The target was a UpxY family transcription antiterminator from Longimicrobium sp., possibly a single domain of it: MPNRVAEVTLEAGRRQAPDTLYQQPHWYACYTRSRHEKIVETLLSAQKIESYLPIHARQSRWKDRMKLVHLPLFPGYVFGRFTLDMLAQVLSTHGVVSVVSARGYPTPIPAAEIENVRRVSFAAAPGDVGVEPSPPVQCGKWVRVTSGPFQGVEGIVVEHRSRQRVLVGIAAIGQALEVDIDVAGVTPIPPPG

The starting design was a 63-residue minibinder: QEEEEEEDEELIELQEEEDDEEFEFFQNNPEFWRLLPNLPEEQREELLEMFRRVRERRRRRRQ

Predicted structure:
Amino acid sequence: MPNRVAEVTLEAGRRQAPDTLYQQPHWYACYTRSRHEKIVETLLSAQKIESYLPIHARQSRWKDRMKLVHLPLFPGYVFGRFTLDMLAQVLSTHGVVSVVSARGYPTPIPAAEIENVRRVSFAAAPGDVGVEPSPPVQCGKWVRVTSGPFQGVEGIVVEHRSRQRVLVGIAAIGQALEVDIDVAGVTPIPPPG
Amino acid sequence: QEEEEEEDEELIELQEEEDDEEFEFFQNNPEFWRLLPNLPEEQREELLEMFRRVRERRRRRRQ
Repeated sequence: MPNRVAEVTLEAGRRQAPDTLYQQPHWYACYTRSRHEKIVETLLSAQKIESYLPIHARQSRWKDRMKLVHLPLFPGYVFGRFTLDMLAQVLSTHGVVSVVSARGYPTPIPAAEIENVRRVSFAAAPGDVGVEPSPPVQCGKWVRVTSGPFQGVEGIVVEHRSRQRVLVGIAAIGQALEVDIDVAGVTPIPPPG
Repeated sequence: QEEEEEEDEELIELQEEEDDEEFEFFQNNPEFWRLLPNLPEEQREELLEMFRRVRERRRRRRQ
């Protein structure tokens, strides 16, 4: 059966969800219409729903000038923090297609995953950024980066072209970022959870 | 260098398309202007600056 962990559900968030999702806000992934990530972030924020669109700023050459370009780290997704009684309002927001769900209700995203992405986004510098989209992995050696621009980032160590990289993921959407740490140190940590 | 410049141009055009979509939304849905004070100040300032850029780009193309 194809997994439904990252798939949308039109009826999620009703009475089948755990009470804790109604009692305090949690992070969720909002799947958006193509190239509507920014407008969704704006509209959620304007409705007082905390939102976060992780971006990568890249300095790009345009004609005879340098121009700053903002790229979503996870195209098609904006993260929102809300209690599930707000789900209908989130779903009715222009540009929102669905909220990522499993088991018939929206999948909460651990705050640590969001914070990890914030660290990657903050550390990404124009032009020389060692951050690339990557398929996620389910298991591996967990580490924390101890030096360099990505210090504090936590993820799973992978080897790519004989170089050490760290995968930073959002499990609910099945996506990850590959962070280049070839010259940075790491220290093992226990798997989260 | 020429391949890198083509990729940069495509990225800039995509960003401009996204800015156009957001600008068009606010033009077509004026009730959302009343919600702008709810935005954090920094986010509101970025949005208004983006609106200025869209208007300026459109004026240049009309010339």

The site included a target helix running through K38, T42 and A46, the neighboring loop at R35, and strands bearing R58, W62 and L71. The binder's long first helix lay across it, while its second and third helices met the target helix. All structures and outcomes here were computed, and none came from an assay. Each variant was built on the working design, the best one so far.

E4G/Q43K probably left the binder holding the target less tightly. Binder K43 kept glutamine's hydrogen bond to target S45 and added a salt bridge to target E41, but binder L14 lost target R35. Position 4 had no steady contact either way, though glycine may have destabilized the first helix.

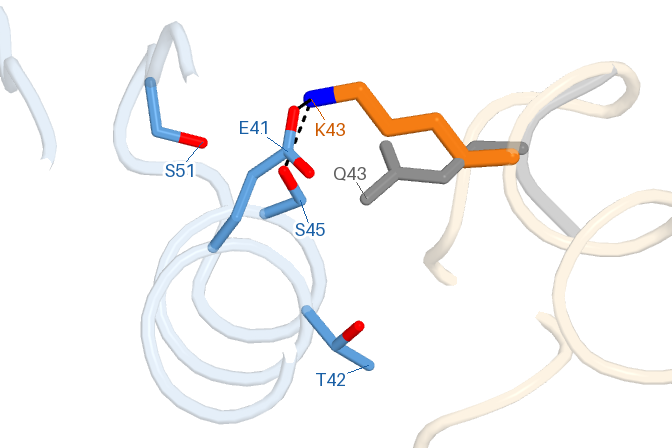
Q43K beside target E41, S45 and S51, with the old side chain gray, the new one orange and target residues blue. The close-ups each come from a single predicted structure, whose polar contacts are dashed; the text goes by what most predictions agree on, which may be fewer bonds.

Through E5K/L39F, predicted affinity fell sharply. Reversing the charge at binder position 5 removed a salt bridge to target R61. Binder L39 had nestled against target T42, S45 and A46, whereas phenylalanine lost S45, perhaps fitting that surface poorly.

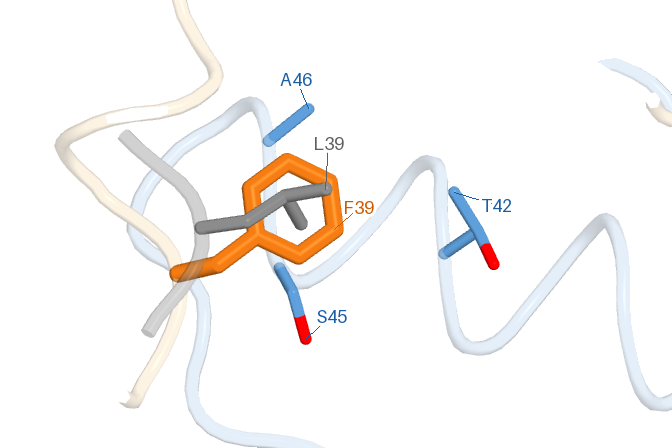
L39F beside target T42, S45 and A46.

When E18R/Q43K was made, binding was likely to be better. Binder E18 had sat near the like-charged target E37; arginine turned that repulsion into a salt bridge, still rested on target R35 and reached P72. Binder K43 paired with target E41 and hydrogen-bonded to S45 and S51. Since Q43K had also appeared in a weaker variant, E18R plausibly mattered, though it was never tried alone. Both swaps entered the working design.

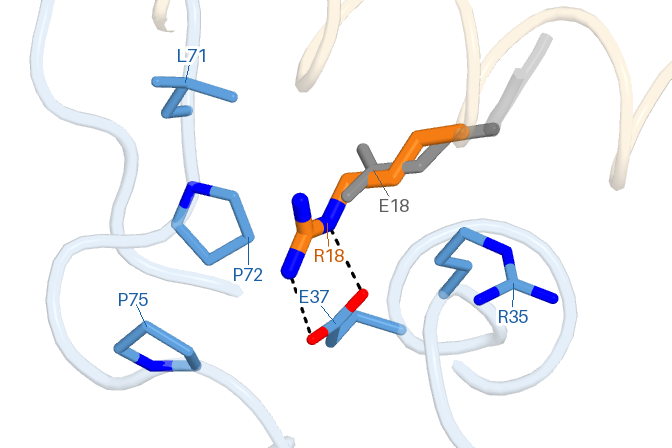
E18R beside target R35, E37 and P72.

With E17K/F26I in place, the binder appeared to bind far more weakly than the working design. Binder F26 had rested on target T42, a contact the shorter isoleucine did not hold. Binder K17 lay against target R35, which glutamate had only grazed, probably bringing positive charges together.

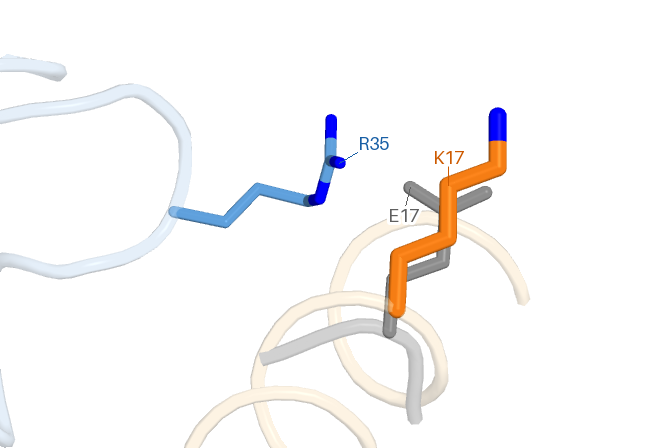
E17K beside target R35.

L14A/E21W probably loosened binding. Alanine at binder position 14 still touched target L71, though with less side chain to bury. Binder W21 stayed against target R35 and H36 but could not replace glutamate's salt bridge to R35, even though binder E17 now formed one.

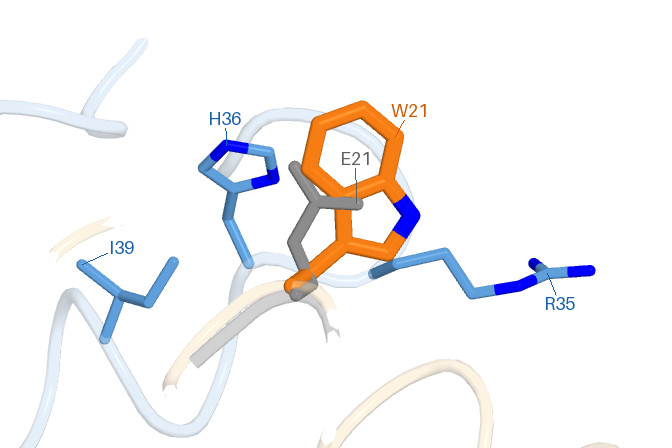
E21W beside target R35 and H36.

E7M/E21Q lowered the computed affinity. Binder position 7 gave up only a glancing contact with target R58. Binder Q21, close to glutamate in shape but uncharged, kept target H36 and lost R35, suggesting that the charge mattered here.

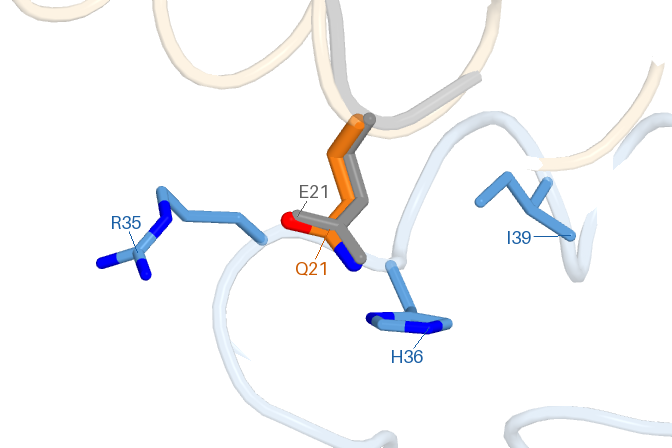
E21Q beside target R35 and H36.

Once E22V/F32Y was made, binding was expected to improve. Binder V22 lay against target K38 and I39, as glutamate had, and binder Y32 kept phenylalanine's contact with target L43. The contacts did not explain the gain, although valine may have been easier to bury beside I39 than a charged group. The pair was carried forward.

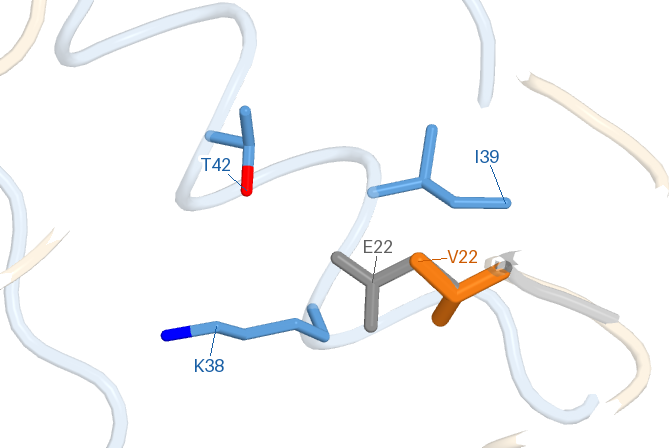
E22V beside target K38 and I39.

Carrying L11M/I12A, the binder appeared to match the working design. Binder M11 kept target L71 but let go of R58, and the small A12 still touched target W62. This stretch of the first helix seemed to tolerate different nonpolar side chains.

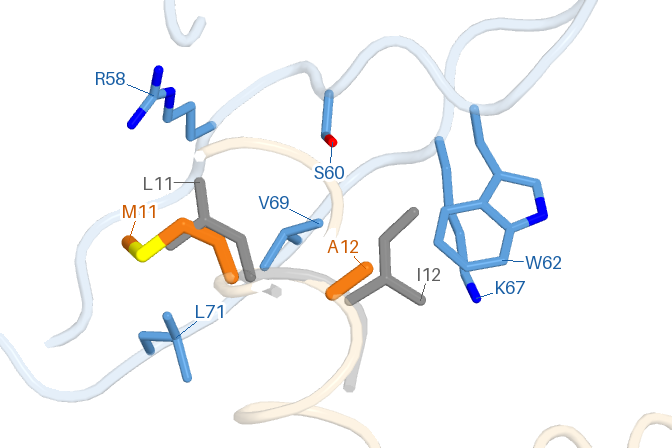
L11M/I12A beside target R58, W62 and L71.

L47V/M50I probably tightened binding, and both swaps joined the working design. In the binder's third helix, V47 only skimmed target K38 and T42, much as leucine had skimmed T42, while I50 took over methionine's contact with K38. So little changed in the contacts that the reason remained unclear.

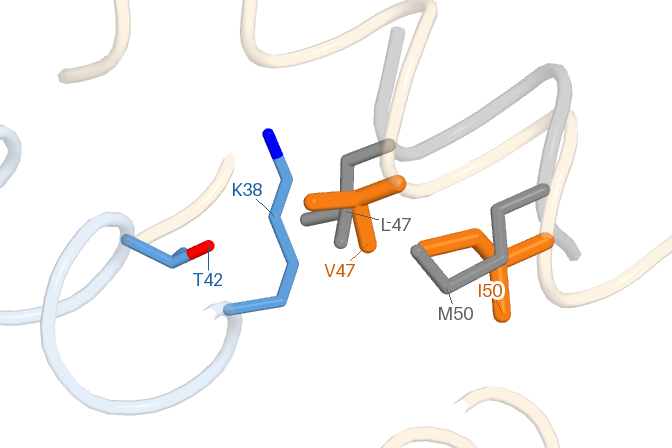
L47V/M50I beside target K38 and T42.

Through D8K/L39Y, modelled affinity dropped. Binder D8 had formed a salt bridge with target R58 and hydrogen bonds with S60 and the backbone of R61; lysine merely leaned on R61. Binder Y39 lost target S45, just as phenylalanine had, again suggesting that a ring fitted less well than leucine.

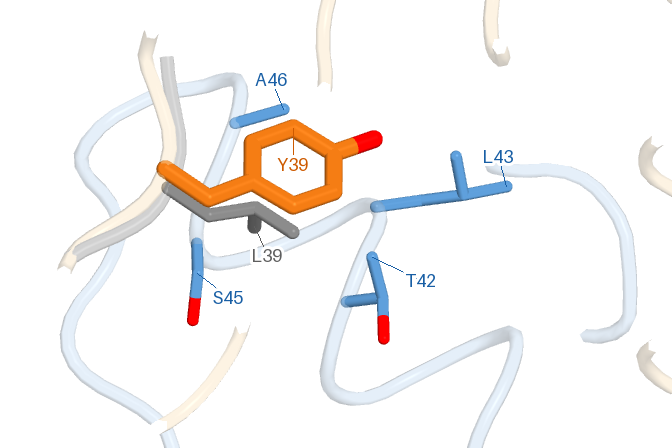
L39Y beside target T42, S45 and A46.

When E3L/D19E was made, binding was likely to be comparable. Neither position in the binder's first helix held a steady target contact before or after, so the new side chains had little to act on.

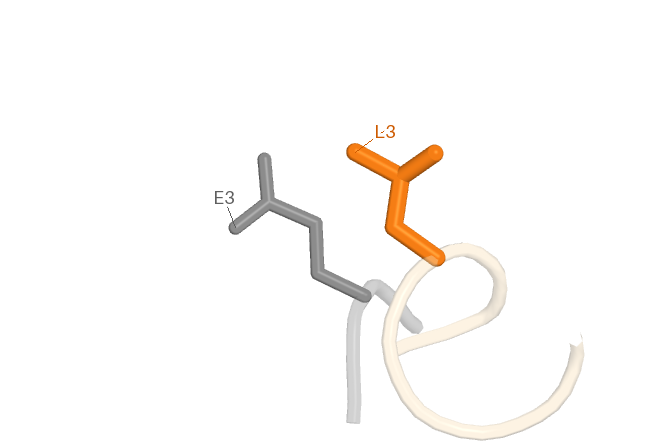
E3L, with no target residue close enough to be drawn.

With E17D/I50Y in place, the binder appeared to underperform the working design. Binder D17 remained at the fringe of target R35, and Y50 still met target K38. However, binder L35 lost target A46, and binder K43 lost its hydrogen bonds to target S45 and the S51 backbone. The larger ring may have shifted how this end of the binder sat.

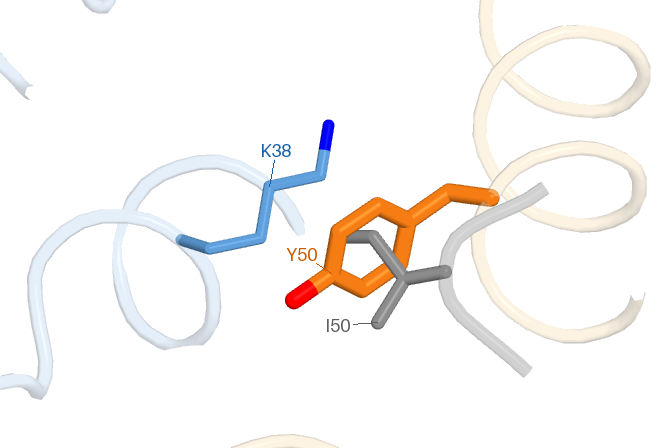
I50Y beside target K38, with the old binder laid onto the new pose.

L14R/L35I probably left the binder holding the target about as tightly. Binder R14 touched target L71 as leucine had, presumably through the nonpolar stem of its side chain. In the binder's second helix, I35 preserved the contact with target A46.

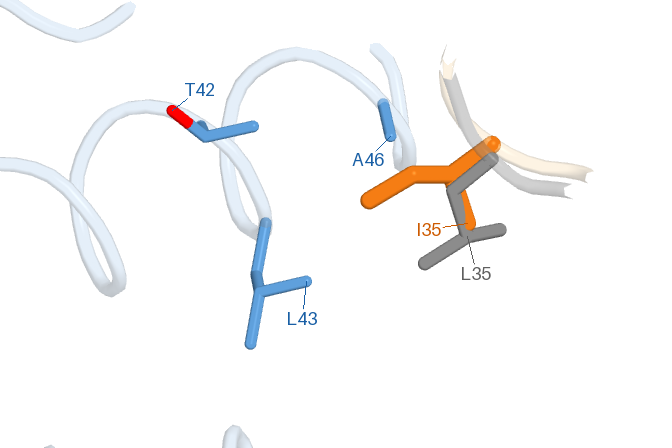
L35I beside target T42, L43 and A46.

E21V/I50W reduced predicted affinity. Binder V21 touched target R35 but lost both the salt bridge and H36, and a new bridge from binder E17 to R35 evidently did not rescue the variant. Binder W50 stayed on target K38, while binder E46 lost its salt bridge to that lysine, possibly displaced by the ring.

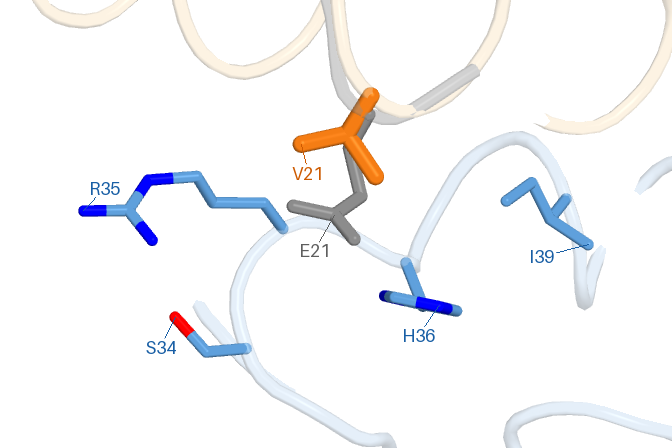
E21V beside target R35 and H36.

Once E3L/L35I was made, binding was expected to be similar. Binder L3 again had no steady partner, and binder I35 again rested on target A46. Both swaps had already appeared in variants that changed little.

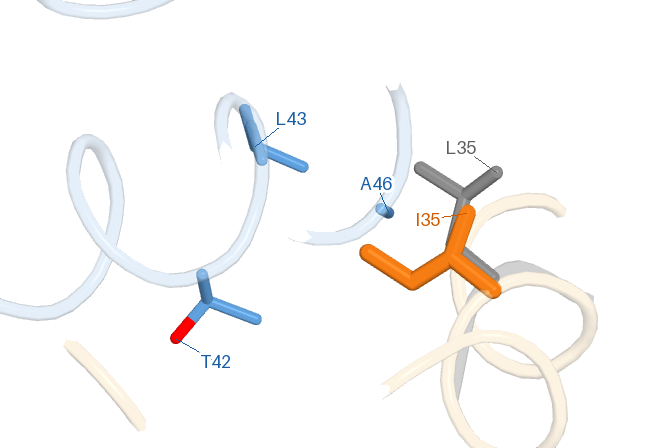
L35I beside target T42, L43 and A46.

Carrying Q27S/E49D, the binder appeared to equal the working design. Both swaps shortened polar side chains, in the binder's first and third helices, and neither position engaged the target before or after.

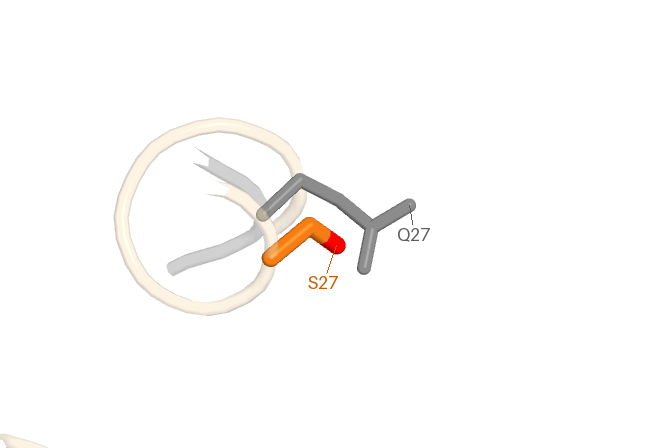
Q27S, with no target residue close enough to be drawn.

The best design overall combined E18R, E22V, F32Y, Q43K, L47V and M50I, and was predicted to bind far better than the starting design: QEEEEEEDEELIELQEERDDEVFEFFQNNPEYWRLLPNLPEEKREEVLEIFRRVRERRRRRRQ

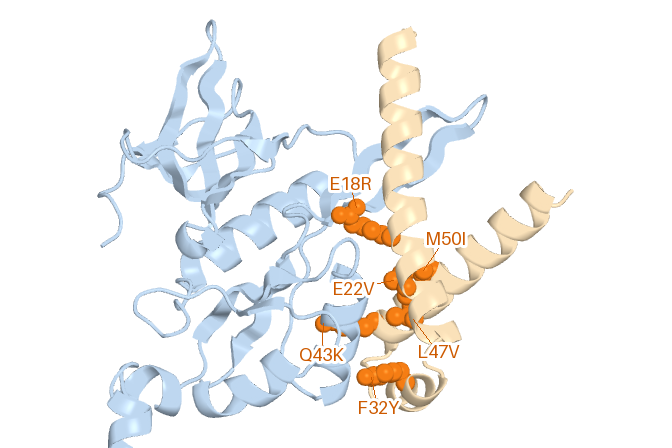
The whole final complex, with the target pale blue, the binder pale orange and side chains that differ from the start as orange spheres.

Because swaps came in pairs, the lessons for single positions remained inferences. The predictions favored a binder that answered the target's charges locally: D8 for target R58, R18 for target E37, E21 for target R35 and K43 for target E41. Binder E46 also paired with target K38, and binder Q15 hydrogen-bonded to the backbone of target H70.

Around these, they favored nonpolar packing: binder L11, I12 and L14 on target L71 and W62, aromatic F25 and Y32 around target L43, and a leucine or isoleucine at binder position 35 on target A46. Medium-sized aliphatic side chains suited the target helix, with binder L39 on T42, S45 and A46, and binder V22 and I50 on K38.

The changes to avoid were those seen in variants predicted to bind more weakly: lysine at binder positions 5, 8 or 17 near target arginines, loss of the acid at 21, loss of the ring at 26, aromatic rings at 39 or 50, and possibly glycine in the first helix.